# Changes to a minibinder against an archaeal DsrE/DsrF-like protein

The target was a DsrE/DsrF-like family protein from Archaea.

Target sequence: MTNLLLVLSKDPYTTEIPNLVLDIGLNARTKKGSGVSLYLVEDGVTAARKSEFGNKLLDAKKKGIRILADDKAVQSRGLDGNLIPGVEIKEISALLDHIVEDNTKVAWF

Starting binder sequence: SLAARMMRRLRAKYPQVKRLTQVRRGGKLIVVVLVHEDPNATGDDDDPNADYAHLIYFTNVDDGTFLDDVLADFLDFAAEVFDRMQ

Every structure and shift in binding described here was computed by a model, and none was measured.

## 1. L55I

Leu55, in binder strand 3, only grazed the target's Val106 and Ala107. L55I came out behind in the prediction, so the starting design remained the parent. Ile55 sat more snugly against Ala107, and the contacts did not explain the setback.

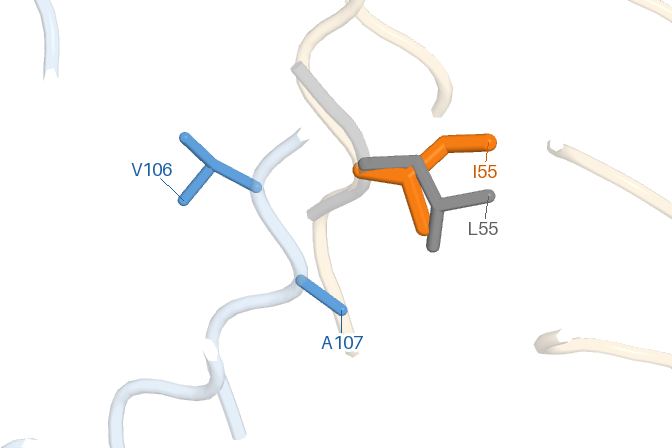
L55I beside target Val106 and Ala107, with the old side chain in gray, the new one in orange and target residues in blue. Dashes in these pictures mark polar contacts in a single prediction; the discussion ignores those that don't recur across predictions.

## 2. F77M

Phe77, in binder helix 2, rested against the target's Leu4 and Lys105. With F77M, predicted binding was greatly reduced. Met77 kept Lys105 and reached target Val106 but gave up Leu4. Elsewhere, binder Glu80 met target Lys32, while binder Val81 lost target Phe109. A flexible chain probably filled this site less well than the broad, rigid ring.

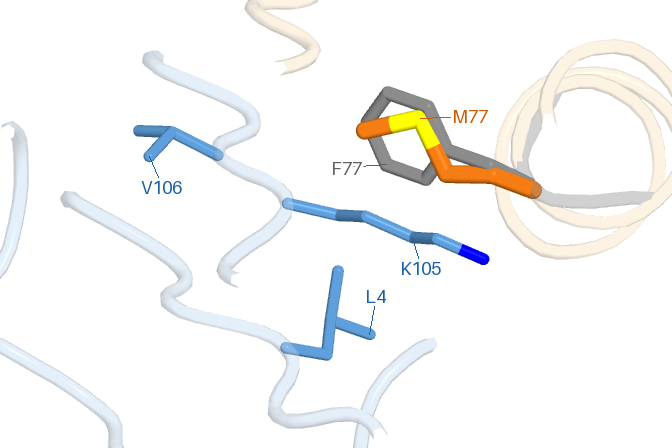
F77M with the target's Leu4, Lys105 and Val106.

## 3. M85V

Further along binder helix 2, Met85 lay on the target's Leu20 and Phe109. M85V was predicted to weaken binding sharply. Val85 touched target Asn27 and Lys31 instead, binder Arg84 traded target Asn27 for Leu20, and binder Val81 came away from target Ile24 and Phe109. The short valine probably could not reach the hydrophobic patch, leaving the helix seated differently.

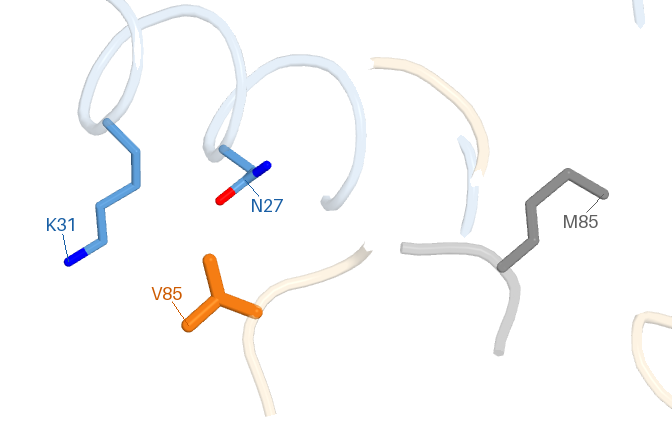
M85V near target Asn27 and Lys31, with the old binder superposed on the new pose.

## 4. H54F+F58N

In binder strand 3, His54 made a main-chain hydrogen bond with target Trp108. Phe58 paired likewise with target Asn103 and leaned on Glu101. The candidate came out ahead in the prediction and became the parent.

Phe54 kept the backbone pairing and added packing against Trp108. Asn58 hydrogen-bonded to the backbone of Glu101 and paired with target Thr104 as well as Asn103. Binder Leu55 and Asn60 also settled against target Ala107 and Asp102, respectively. Aromatic packing and longer strand pairing could both have helped, but their effects were not separated.

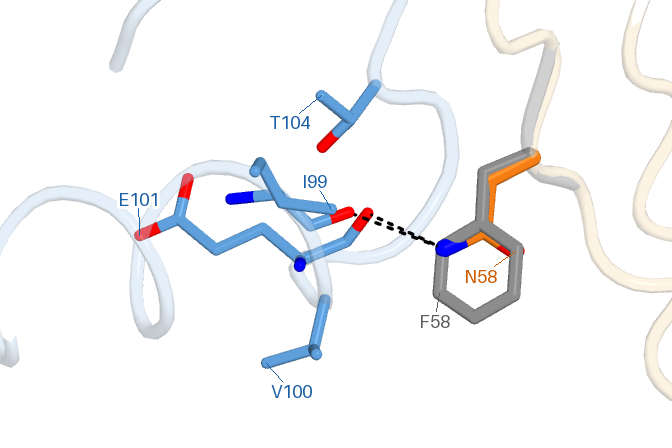
F58N among target Ile99, Val100, Glu101 and Thr104.

## 5. F77W+V81W

On binder helix 2, Phe77 contacted target Leu4 and Lys105, and Val81 nestled among target Ile24, Ala107 and Phe109. With tryptophan at both positions, the candidate fell far behind the parent in the prediction. The binder could not be placed reliably, so there were no new contacts to interpret. One or both indoles may have been too bulky to fit under the helix.

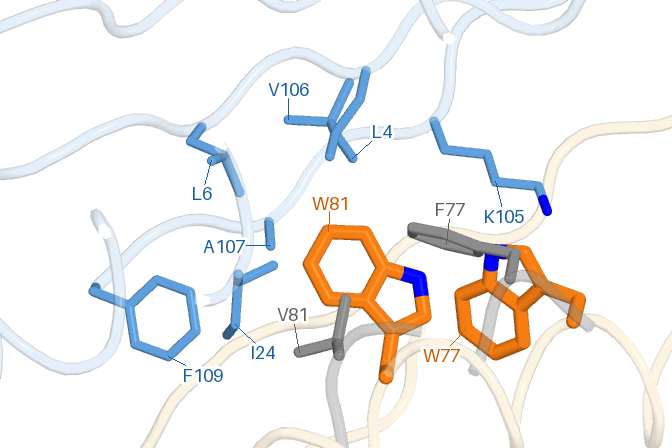
F77W+V81W with target residues including Leu4, Ile24, Lys105, Ala107 and Phe109.

## 6. D73E

Asp73, in binder helix 2, formed a salt bridge with target Lys105. D73E greatly reduced predicted binding. Glu73 hardly met the lysine, the hydrogen bonds from binder Thr59 and Asn60 to target Asn103 and Asp102 disappeared, and binder Val81 left target Ala107. Since the charge was the same, the extra methylene probably put the carboxylate out of position.

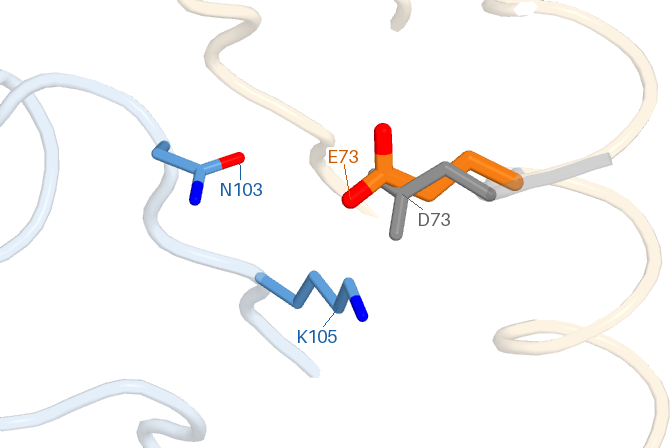
D73E alongside target Asn103 and Lys105.

## 7. I56M+V81L

Ile56, in binder strand 3, engaged target Val106 through both backbone pairing and packing, while binder Val81 touched target Ile24, Ala107 and Phe109. Together the changes were predicted to weaken binding severely, and the modelled complex was too uncertain to read. Each replaced a compact, β-branched side chain with a longer one, which may have crowded the interface, though neither could be blamed individually.

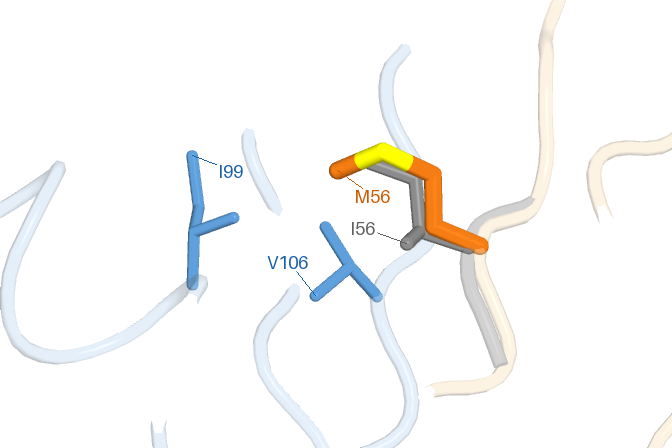
I56M next to target Ile99 and Val106.

## 8. D76E+E80A

In binder helix 2, Asp76 was salt-bridged to target Lys32, and Glu80 lay against target Ala28. Predicted binding was essentially unchanged, and the parent was kept. Glu76 found no consistent partner, and Ala80 merely brushed target Ile24. The original contacts may have contributed little, or a loss at one position may have offset a gain at the other.

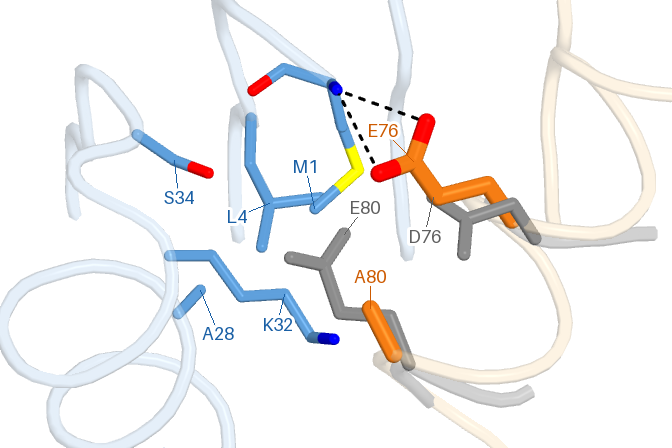
D76E+E80A with target Met1, Leu4, Ala28, Lys32 and Ser34.

## 9. F77V

This change put valine in place of binder Phe77, which spanned target Leu4 and Lys105. The prediction put the candidate far behind. Val77 retained only Lys105. Binder Asp73 lost its salt bridge to that lysine and binder Leu55 lost target Ala107, although binder Glu80 gained a hydrogen bond to target Ser34. As with methionine, the Leu4 contact vanished, suggesting that the ring's reach helped seat the helix.

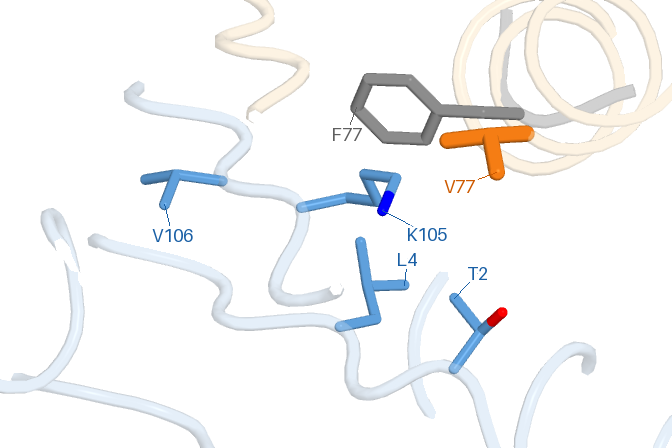
F77V facing target Thr2, Leu4, Lys105 and Val106.

## 10. F54G+N58W

In binder strand 3, Phe54 paired with and lay against target Trp108, while Asn58 bonded to the target backbone at Glu101, Asn103 and Thr104. Predicted binding was much reduced.

Gly54 kept only the main-chain bond. Trp58 bonded to the backbone of target Ile99 and Thr104 and covered Glu101 and Asp102. Binder Val32 and Ile56 now touched Trp108, but binder Thr59 and Asn60 lost their hydrogen bonds to the target. Glycine removed a ring and tends to destabilize strands, and tryptophan may have displaced its neighbours. Either could have accounted for the result.

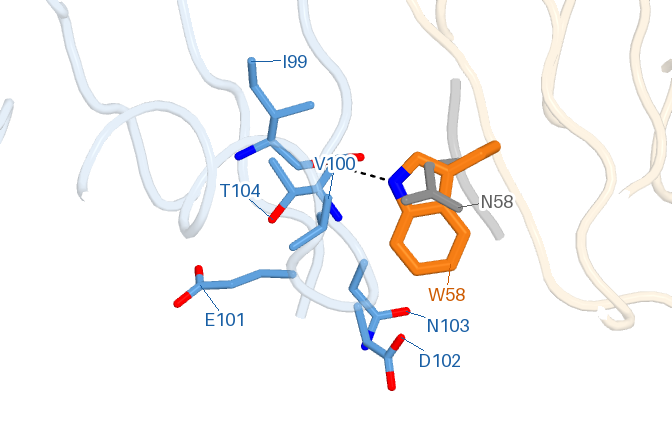
N58W against the target segment from Ile99 to Thr104.

## 11. Y57I+D76I

Tyr57, in binder strand 3, lay along target Lys105, and Asp76, in helix 2, formed an ion pair with target Lys32. With isoleucine at both positions, the candidate came out far behind in the prediction. No trustworthy binding geometry emerged. Candidate 8 had tolerated losing the Lys32 bridge, which cast some suspicion on Y57I, but an isoleucine at 76 could have carried its own cost.

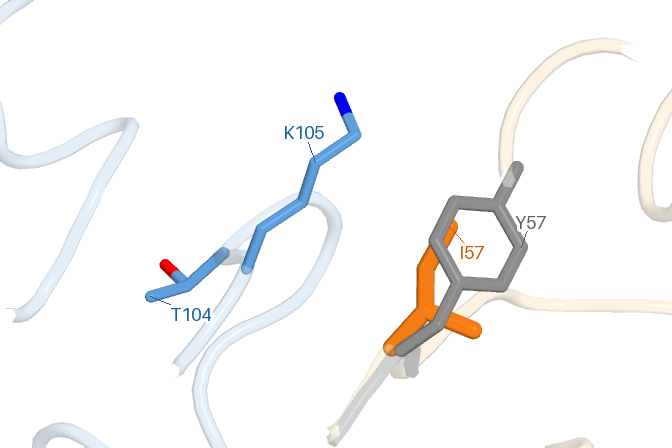
Y57I beside target Thr104 and Lys105.

## 12. E80I

Glu80, in binder helix 2, rested on target Ala28. E80I was predicted to strengthen binding, and it joined H54F+F58N in the new parent. Ile80 made only light contact with target Leu4, Ile24 and Ala28, so tight packing did not explain the gain. A sizeable hydrophobic side chain may simply have suited these nonpolar surroundings better than a carboxylate or the small alanine of candidate 8.

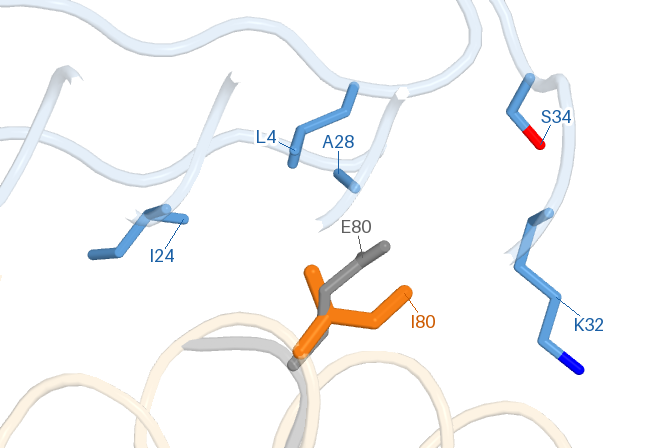
E80I with target Leu4, Ile24, Ala28, Lys32 and Ser34.

## 13. A53F+N58Y

In binder strand 3, Ala53 touched target Phe109, and Asn58 bonded to the backbone of target Glu101, Asn103 and Thr104. The candidate came out about level with the parent in the prediction and was not carried forward.

Phe53 still contacted Phe109. Tyr58 preserved the strand pairing and exchanged the Glu101 hydrogen bond for packing across target Val100, Glu101 and Asp102. Binder Phe77 gained target Val106, but binder Val81 and Met85 both lost Phe109, and Val81 also lost target Ala107. The gains and losses plausibly cancelled.

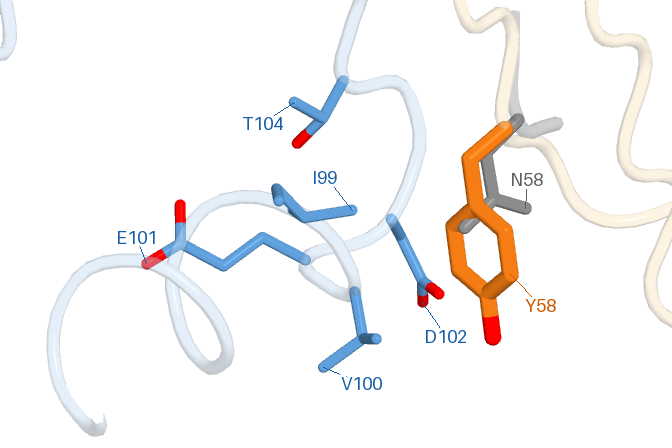
N58Y near target Ile99, Val100, Glu101, Asp102 and Thr104.

## 14. I56V+F77A

Binder Ile56 paired with and packed against target Val106, while binder Phe77 covered target Leu4 and Lys105. Shortening both was predicted to weaken binding greatly. Val56 kept its contacts, whereas Ala77 lost Leu4. Binder Leu55 left target Ala107, and binder Asn58 lost its bonds to target Glu101 and Asn103, although binder Lys28 reached the backbone of target Val100. Given the single changes at 77, the missing ring was the likelier cause, but I56V was never tested alone.

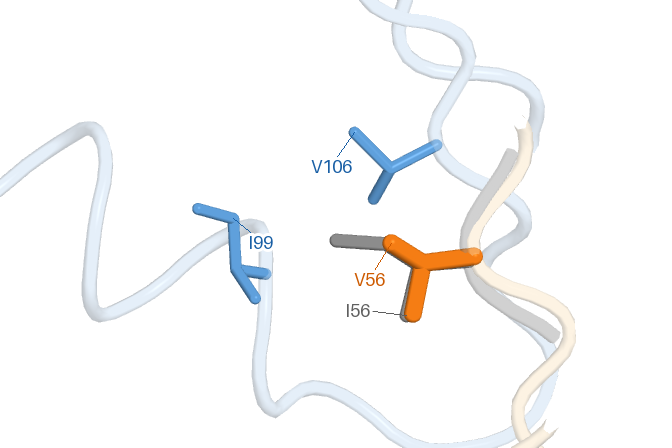
I56V with target Ile99 and Val106.

## 15. N60H+D73L

Asn60, in binder strand 3, hydrogen-bonded to target Asp102, and binder Asp73 held the salt bridge to target Lys105. Predicted binding was sharply reduced, and the binder's placement was too doubtful to assign contacts. Leucine cannot form that bridge, so the result fitted the sensitivity seen with D73E, although His60 may also have contributed.

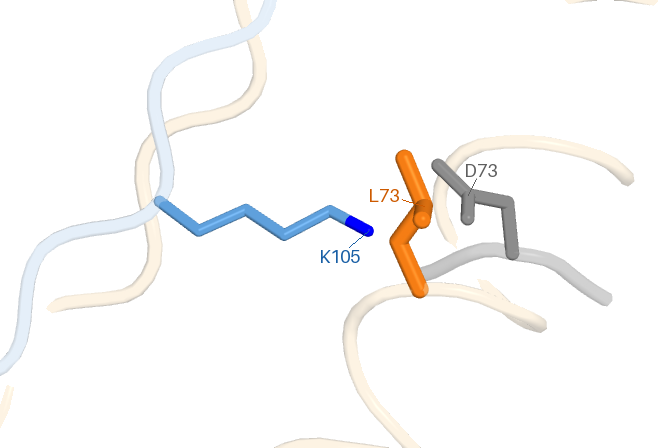
D73L beside target Lys105, with the candidate superposed on the parent's pose.

## 16. E37V

Glu37, in a binder loop, formed a salt bridge with target Lys10 and touched Ile17. E37V improved predicted binding and was kept. Val37 gave up both partners and settled on target Phe109, while binder Asp51 took over Ile17 and binder Val81 gained contact with target Ile24. Nonpolar cover around Phe109 was apparently worth more than an ion pair that probably had to compete with water.

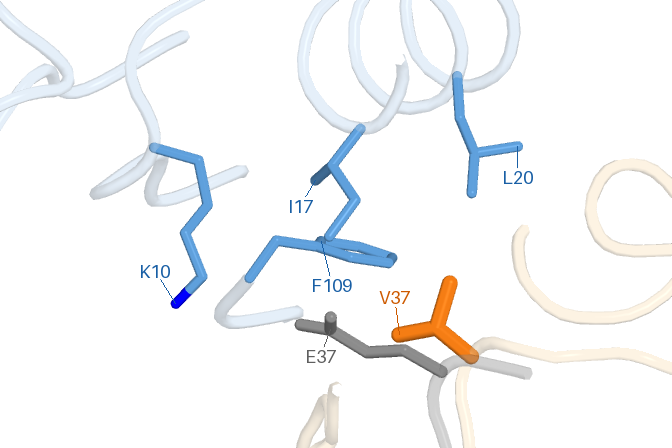
E37V among target Lys10, Ile17, Leu20 and Phe109.

## The resulting design

The best design carried E37V+H54F+F58N+E80I. It came out far ahead of the start in the prediction, with a confidently modelled interface.

Final binder sequence: SLAARMMRRLRAKYPQVKRLTQVRRGGKLIVVVLVHVDPNATGDDDDPNADYAFLIYNTNVDDGTFLDDVLADFLDFAAIVFDRMQ

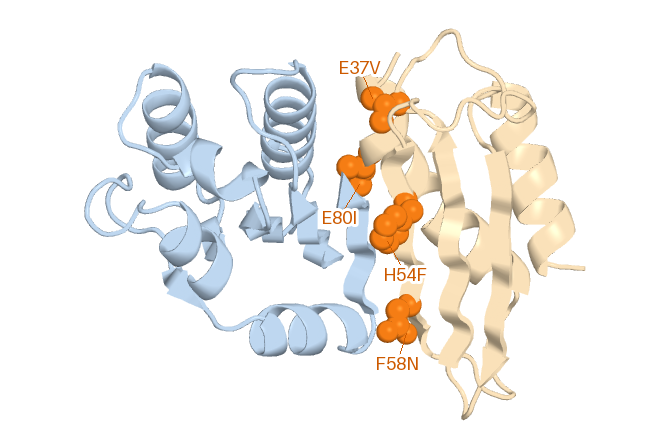
The whole final complex, with the target in pale blue, the binder in pale orange and the side chains that differ from the start as orange spheres.

## What the predictions favored

The predictions favored a binder strand paired with the target's Asn103 to Trp108 segment through the backbone at positions 54, 56 and 58. The best combination placed phenylalanine at binder position 54, against Trp108, and asparagine at 58, although tyrosine at 58 was tolerated alongside A53F. Polar binder residues Lys28, Thr59 and Asn60 engaged target Asp102 and Asn103.

On binder helix 2, the clearest preferences were phenylalanine at 77 to reach target Leu4, a short acid at 73 for target Lys105, and the long methionine at 85 for target Leu20 and Phe109. Branched hydrophobic residues did better than glutamate at binder positions 37 and 80.

The predictions disfavored shrinking binder residues 77 or 85, lengthening Asp73 and, less strongly, putting isoleucine at 55. Larger residues at 81, glycine at 54 and replacements of Ile56, Tyr57 or Asn60 also appeared only in candidates that fell far behind, but each came with a second change, so the case for avoiding them was less certain.